Biochemist: The target is a RING-type domain-containing protein from Bacteroidota, possibly just one domain of it: MPKSVEILCPKCDWKPDGRAWWMCTCGHLWNTFETGGRCPACRKQWEETQCPNDGGGCGAISPHLDWYRGLDDWLIEELEQITILSPA

The starting binder is a nanobody: QVQLQESGGGLVQAGGSLRLSCAASGRTSSIYNMGWFRKAPGKEREFVAAINLNDGSTYYADSVKGRFAFSRDNAKNTVYLQMNSLKPEDTAVYYCVAAELYYYGGREVLNSVYWGQGTQVTVSS

Modelled complex:
């Protein structure tokens, strides 16, 4: 019924557990899914994200956006809701 | 493909010193950052210190600035954390972390970090 976006590895369905598994080239360690792939320290945008082996993932590299399952459907519904609420 | 081995933990009196070591082995040529995190009972894991291996820049948590210092031995793929003026609140399991820089399809990859097994540091009053 409600459409939602889930975050999982596109290859093995590993779900981020809230822990900081990823480190930017600037040395900042964080949960990249809290910021959509943008480092909060240096603002670098990361477009490819590795699934962590040490956390039970598969080690595969996937486009960051591919981790957001259902994103296209959610965006379509949000745009339709904005149009309904603010008719031209 | 990267293994990290910490050493140098132990029991020390408040005001004392310890030096932690983290040796990296395996496919280490792509490691560009290393650092230390710690986990105390009843607290979340917290950042302690990090070093960028390309330019040597170091970063420290405010709680350890002036007391802890990084150094490295590039020939041995080893970093050290000198911990001075230790306090009971420094008691924790200390974890080494390492991050690679890797390219895929012409883009930089945000790699997951490697974690060490941890070494216990206990500071008695």
């Amino acid at each position: 019924m409600p459409k939602s976006v889930e975050i999982l590895c596109p290859k093995c369905d590993w779900k981020p557990d809230g822990r900081a598994w990823w480190m930017c080239t600037c040395g900042h360690l964080w949960n990249t899914f809290e910021t959509g792939g943008r480092c909060p320290a240096c603002r670098k945008q990361w477009e490819e994200t590795q699934c962590p082996n040490d956390g039970g993932g598969c080690g595969a590299i996937s486009p960051h956006l591919d981790w957001y399952r259902g994103l296209d459907d959610w965006l379509i519904e949000e745009l339709e809701q904005i149009t309904i609420l603010s008719p031209a | 493909q990267v293994q990290l081995q910490e050493s140098g933990g132990g029991l020390v009196q408040a005001g004392g010193s310890l030096r932690l070591s983290c040796a990296a082995s395996g496919r280490t040529s792509s490691i560009y950052n290393m650092g230390w995190f710690r986990k105390a009972p009843g607290k979340e894991r917290e950042f302690v210190a990090a070093i960028n291996l390309n330019d040597g820049s170091t970063y420290y948590a405010d709680s350890v600035k002036g007391r802890f210092a990084f150094s490295r031995d590039n020939a041995k793929n080893t970093v050290y954390l000198q911990m001075n003026s230790l306090k009971p609140e420094d008691t924790a399991v200390y974890y080494c972390v390492a991050a690679e820089l890797y390219y895929y399809g012409g883009r930089e990859v945000l790699n997951s970090v490697y974690w060490g097994q941890g070494t216990q540091v206990t500071v008695s009053s």

With residues numbered sequentially along each chain, rather than by an antibody scheme, where do the two meet?

Structural biologist: Mostly on the target's strands and loops, across Trp21 to Thr32 and Lys44 to Ile61. The nanobody's CDR3 loop supplies most contacts, with help from CDR1 and the framework. These structures and binding effects, however plausible, are all computed rather than measured.

Biochemist: What happens in a mutant combining Tyr59→Arg and Tyr104→Arg?

Structural biologist: It ranks better and becomes the working design. In CDR2, Tyr59 only grazes target Cys26, whereas arginine hydrogen-bonds to the backbone of target Gly27. In CDR3, Arg104 keeps tyrosine's packing against target Ile61 and adds a hydrogen bond to its backbone. Binder Ser112 also gains a bond to target Gln50. Arginine's reach may help at either position.

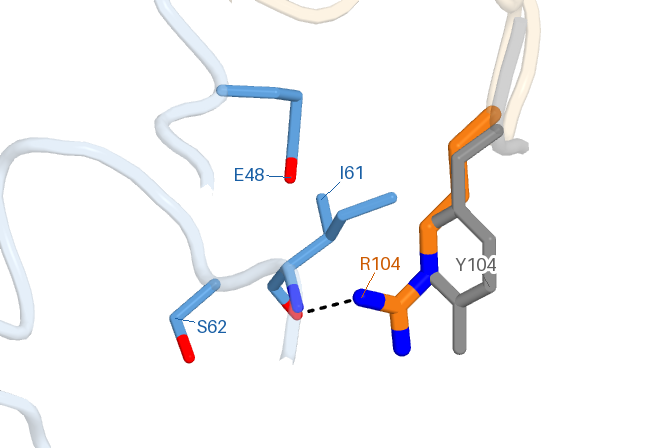
Tyr104→Arg, with the old side chain gray, the new one orange, and target Glu48, Ile61 and Ser62 blue. These views use one predicted model apiece and draw its polar contacts as dashes; only those that persist from model to model count as bonds in the text.

Biochemist: And adding Asn111→Thr in CDR3?

Structural biologist: That is a predicted gain, and it is kept. Asparagine's hydrogen bond to target Gln50 goes, and threonine only brushes the target, so its own contacts don't explain the result. The benefit may be indirect, since binder Tyr32 and Leu110 both gain contact with target Met23.

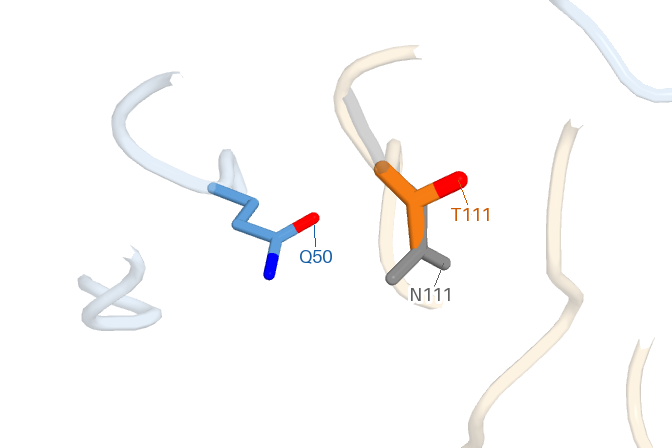
Asn111→Thr beside target Gln50.

Biochemist: What about its neighbor, Leu110→Asp?

Structural biologist: It is predicted to weaken binding greatly, so leucine stays. Leu110 nestles among target Trp22, Met23, Trp30, Thr32 and Trp46. Aspartate keeps the backbone hydrogen bonds to target Glu48 and Gln50 and even bonds to Thr32, but loses the Met23 packing. Burying a charge among tryptophans probably costs more than that new bond repays.

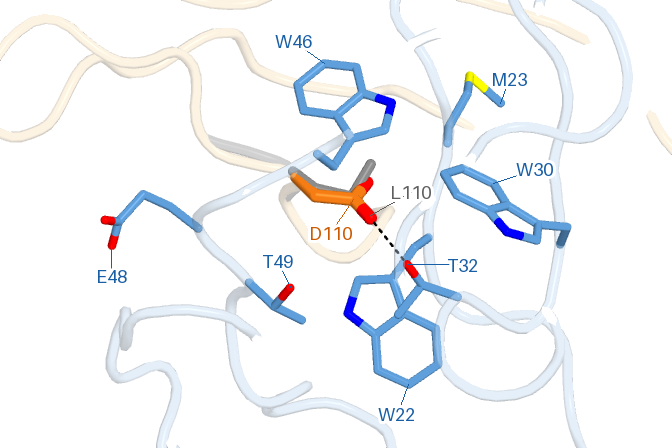
Leu110→Asp among target Trp22, Met23, Trp30, Thr32 and Trp46.

Biochemist: How does Asn33→Tyr with Arg104→Gln fare?

Structural biologist: It ranks far worse and is dropped. In the working design, Asn33 of CDR1 rests against target Met23, while Arg104 now forms a salt bridge with target Glu48. The mutant has no reliable modelled placement, so I can neither describe its contacts nor divide the blame.

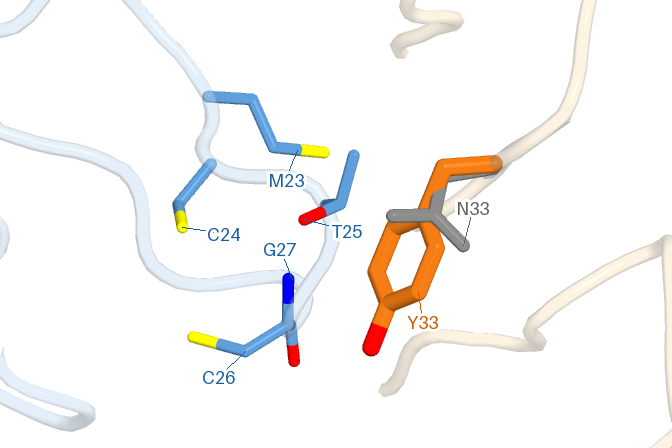
Asn33→Tyr laid onto the earlier design's pose, near target Met23, Cys24 and Thr25.

Biochemist: What do Arg59→Tyr and Arg104→Asp do together?

Structural biologist: They give a predicted loss, and both arginines stay. Tyr59 gives up the bond to the backbone of target Gly27, and Asp104 puts a negative charge near target Glu48, where there was a salt bridge. The missing bond and the repulsion could both contribute.

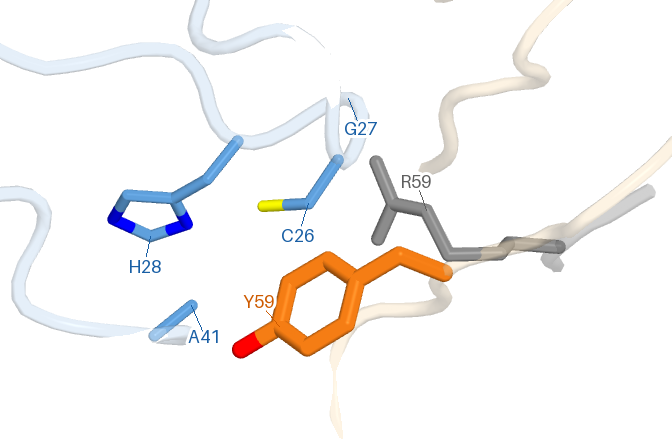
Arg59→Tyr beside target Cys26, Gly27 and His28.

Biochemist: And Glu108→Val, in CDR3?

Structural biologist: A large predicted loss, so it is not kept. Glu108 forms a salt bridge with target Lys44 and lies against target Trp46. Short, branched valine lacks both the charge and the reach, a plausible cause, though the mutant's binding geometry is uncertain.

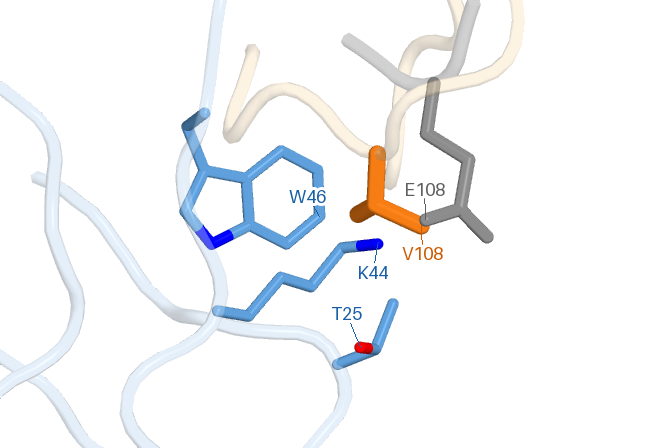
Glu108→Val overlaid on the earlier pose, with target Thr25, Lys44 and Trp46.

Biochemist: Suppose Glu108→Lys comes with Val109→Met?

Structural biologist: That mutant ranks far worse and is set aside. No dependable pose emerges. Lysine would bring a like charge toward target Lys44, and methionine might disturb valine's fit against target Glu48 and Ile61, but neither effect is isolated.

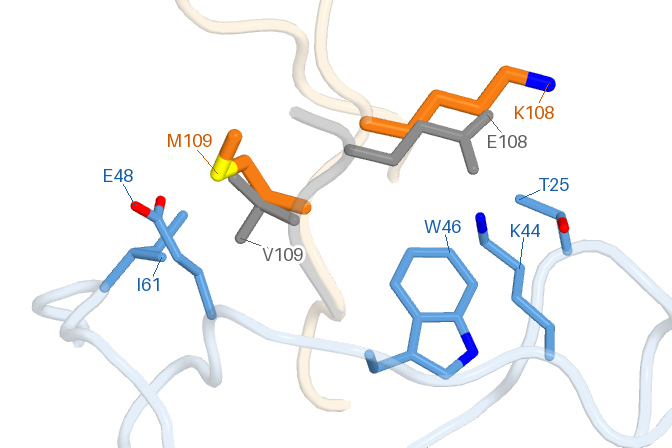
Glu108→Lys and Val109→Met with target Lys44, Trp46, Glu48 and Ile61.

Biochemist: What about Arg59→His plus Glu108→Tyr?

Structural biologist: The pair is predicted to weaken binding sharply, leaving the working design unchanged. The new contacts are uncertain. Histidine may fall short of target Gly27, and tyrosine cannot form a salt bridge with target Lys44. All three replacements of Glu108 remove its negative charge, although only valine comes alone.

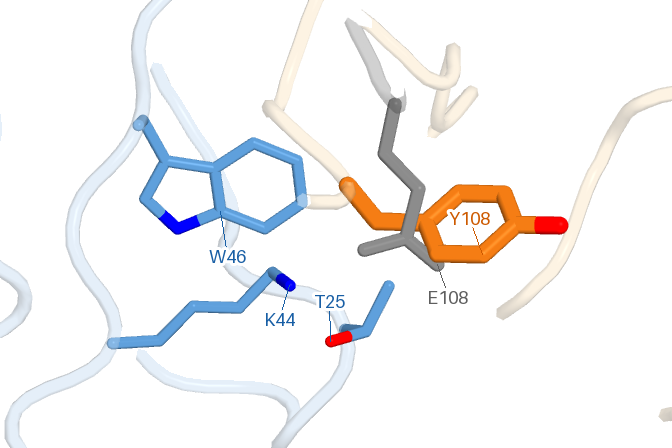
Glu108→Tyr placed on the earlier pose, near target Lys44 and Trp46.

Biochemist: How does Arg104→Gly do on its own?

Structural biologist: It ranks worse, so arginine remains. The salt bridge to target Glu48 and the packing against target Ile61 vanish, and glycine makes no lasting contact. It may also make CDR3 more flexible.

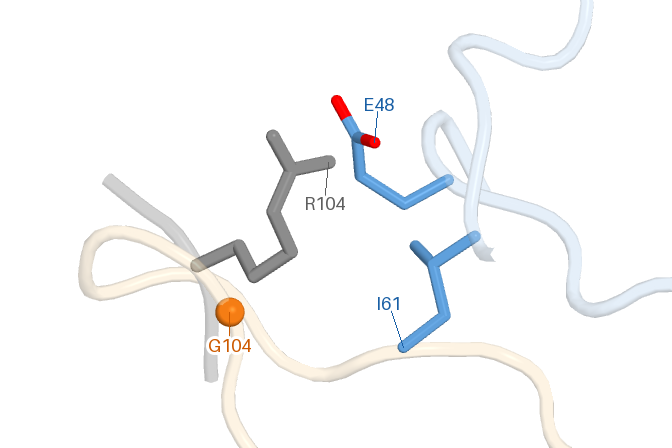
Arg104→Gly beside target Glu48 and Ile61.

Biochemist: And Leu110→Lys together with Thr111→His?

Structural biologist: The predicted loss is large, and neither is adopted. The binder cannot be placed with confidence. As with aspartate, I suspect a charge suits leucine's tryptophan-lined pocket poorly, but histidine also adds bulk where threonine only skims the target.

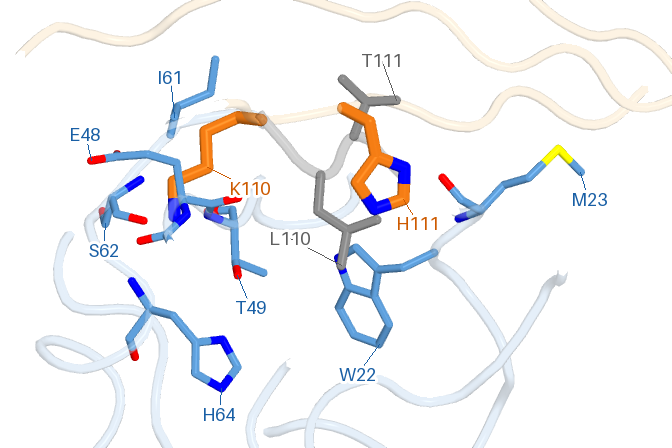
Leu110→Lys and Thr111→His laid onto the earlier pose, with target residues including Trp22, Met23 and Glu48.

Biochemist: What does Arg104→Ala give?

Structural biologist: It ranks about the same, and the working design keeps arginine. Alanine still packs against target Glu48 without a salt bridge, while binder Ser112 loses a bond to target Gln50. So the positive charge looks dispensable. Set beside glycine, this suggests that a little packing or a less flexible backbone is enough here.

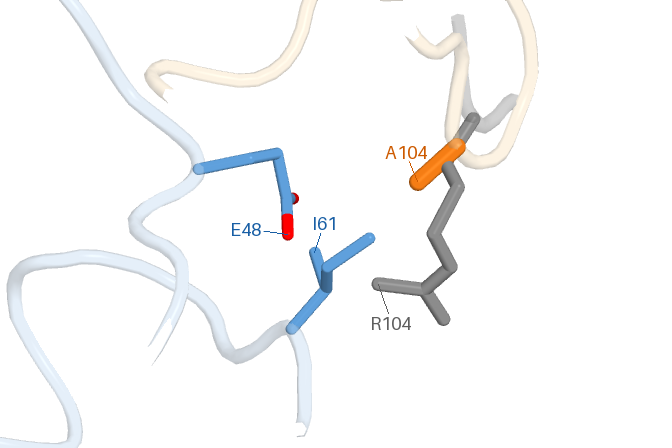
Arg104→Ala beside target Glu48 and Ile61.

Biochemist: Back in CDR1, what about Asn33→Phe?

Structural biologist: It ranks far worse and is discarded. The binder shifts, with Phe33 meeting target Leu75 and Ile76 instead of Met23. Binder Tyr32 and Arg59 lose hydrogen bonds to the target backbone. Along with the Tyr33 mutant, this suggests that the original arrangement has no room for an aromatic ring here.

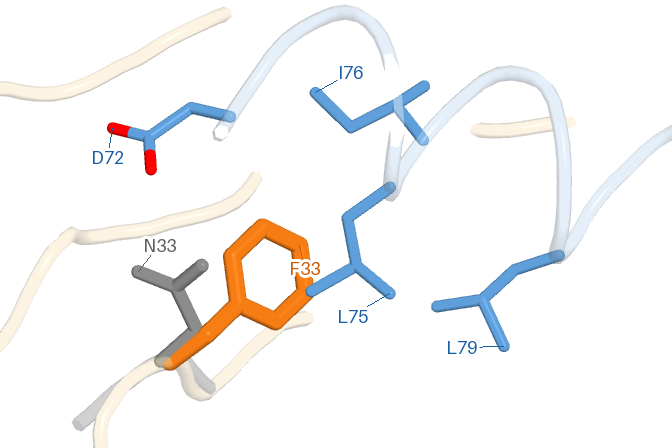
Asn33→Phe, with the old binder laid onto the new pose, near target Leu75 and Ile76.

Biochemist: And Ala99→Ile, near the start of CDR3?

Structural biologist: That is predicted to weaken binding severely, so alanine stays. Its methyl group sits against target Met23. Isoleucine is also hydrophobic but may simply be too large, although there is no trustworthy mutant pose to confirm crowding.

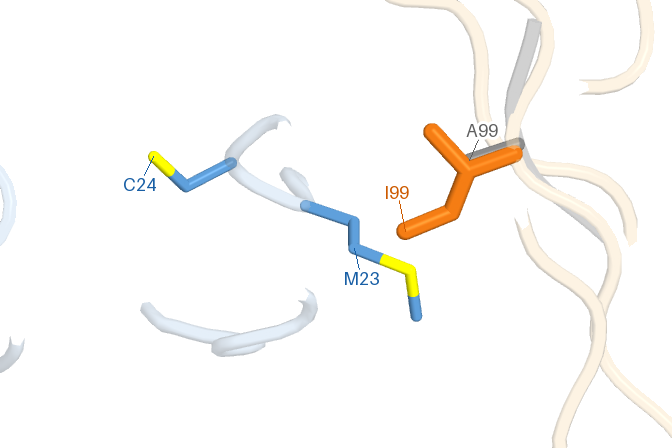
Ala99→Ile overlaid on the earlier pose, beside target Met23 and Cys24.

Biochemist: What happens with Tyr114→Phe, at the loop's other end?

Structural biologist: Predicted binding is essentially unchanged, and tyrosine is retained. Either ring makes only glancing contact with target Asp54, so the hydroxyl seems to contribute little.

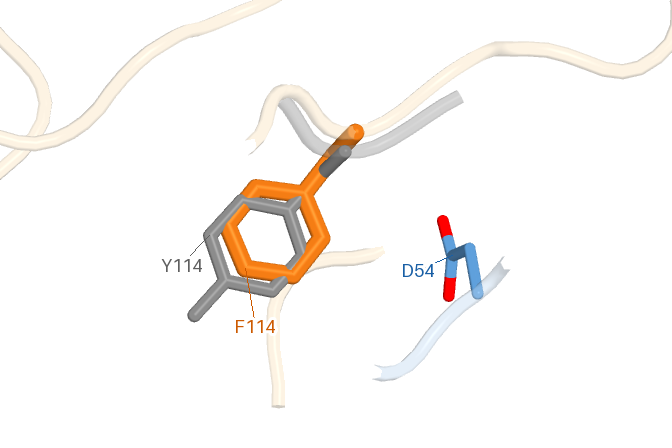
Tyr114→Phe beside target Asp54.

Biochemist: How about Tyr32→Phe with Thr111→Asn?

Structural biologist: It ranks worse and is not carried forward. In CDR1, Tyr32 hydrogen-bonds to the backbone of target Met23, Cys24 and Thr25, whereas phenylalanine only packs against the latter two. Asn111 bonds to target Gln50 and the Met23 backbone, yet it reverses an earlier favorable substitution. The missing hydroxyl therefore need not be the cause.

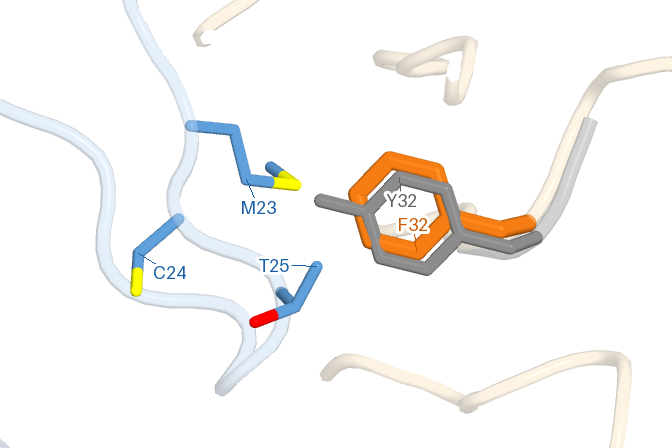
Tyr32→Phe alongside target Met23, Cys24 and Thr25.

Biochemist: And Tyr32→Arg with Ser112→Gln?

Structural biologist: A large predicted gain makes this the working design. In CDR3, Gln112 keeps serine's backbone bond to target Gln50 and its packing against Pro52. It trades the other Gln50 bond for packing, and adds hydrogen bonds to target Asp54 and the Asn53 backbone. Arg32 rests against target Thr25 without tyrosine's bonds, while binder Asn33 and Arg104 gain packing. Glutamine's longer reach is an attractive explanation, but neither substitution appears alone.

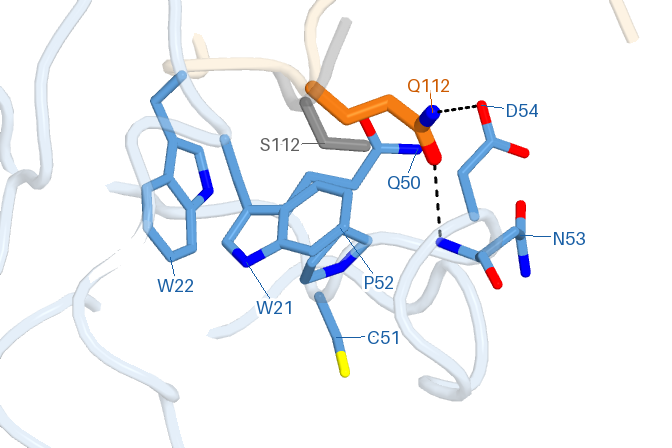
Ser112→Gln with target Gln50, Pro52, Asn53 and Asp54.

Biochemist: What does Tyr102→Met do in CDR3?

Structural biologist: It is predicted to strengthen binding and is kept. Tyrosine leans on target Ile61, while methionine contacts both Ile61 and Gln50. Its flexible, nonpolar chain may follow that surface more closely than a rigid ring.

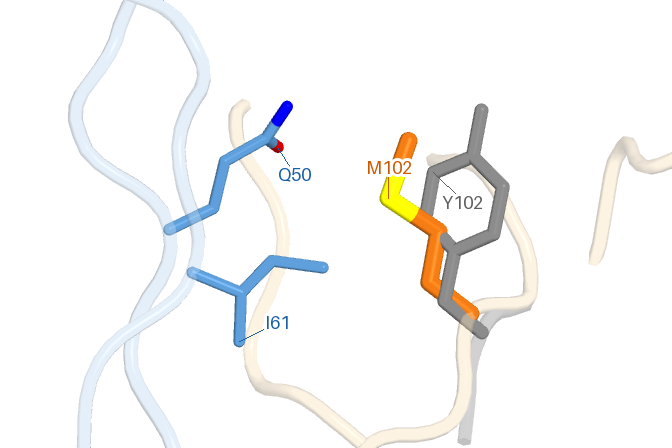
Tyr102→Met beside target Gln50 and Ile61.

Biochemist: Which design comes out best overall?

Structural biologist: That last mutant, which ranks far better than the start and has a confidently predicted interface. It carries Tyr32→Arg, Tyr59→Arg, Tyr102→Met, Tyr104→Arg, Asn111→Thr and Ser112→Gln.

Its sequence is: QVQLQESGGGLVQAGGSLRLSCAASGRTSSIRNMGWFRKAPGKEREFVAAINLNDGSTRYADSVKGRFAFSRDNAKNTVYLQMNSLKPEDTAVYYCVAAELMYRGGREVLTQVYWGQGTQVTVSS

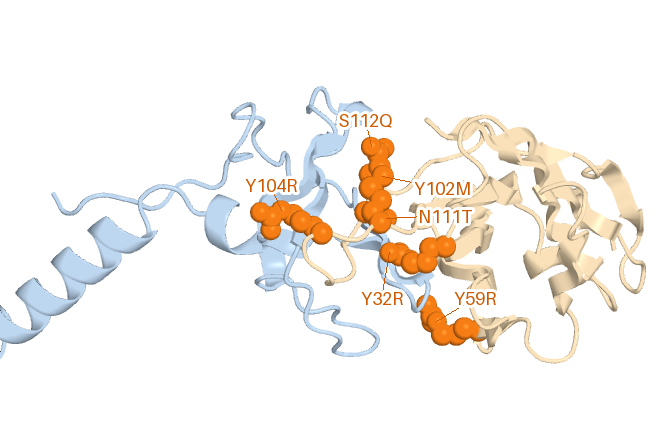
The final complex, with the target pale blue, the binder pale orange, and side chains that differ from the start as orange spheres.

Biochemist: So what does this target want from a binder?

Structural biologist: The predictions favor a CDR3 that pairs its backbone with the target's and covers the hydrophobic surface around target Met23. Binder Leu110 fills the tryptophan pocket, while Val113 and framework Phe37 and Trp115 cover target Leu29. Glutamate is favored at binder position 108, though the final model shows only its packing against target Trp46, so the importance of its salt bridge is uncertain.

Around that core, the predictions favor flexible methionine at binder position 102 and threonine at 111. Long hydrogen-bonding side chains do well as pairs, Arg32 with Gln112 and Arg59 with Arg104, although alanine serves about as well at 104. Position 114 accepts tyrosine or phenylalanine.

They argue against a charge at 110, replacing Glu108, glycine or probably an acid at 104, and extra bulk at 33 or 99, where compact asparagine and alanine fit against target Met23.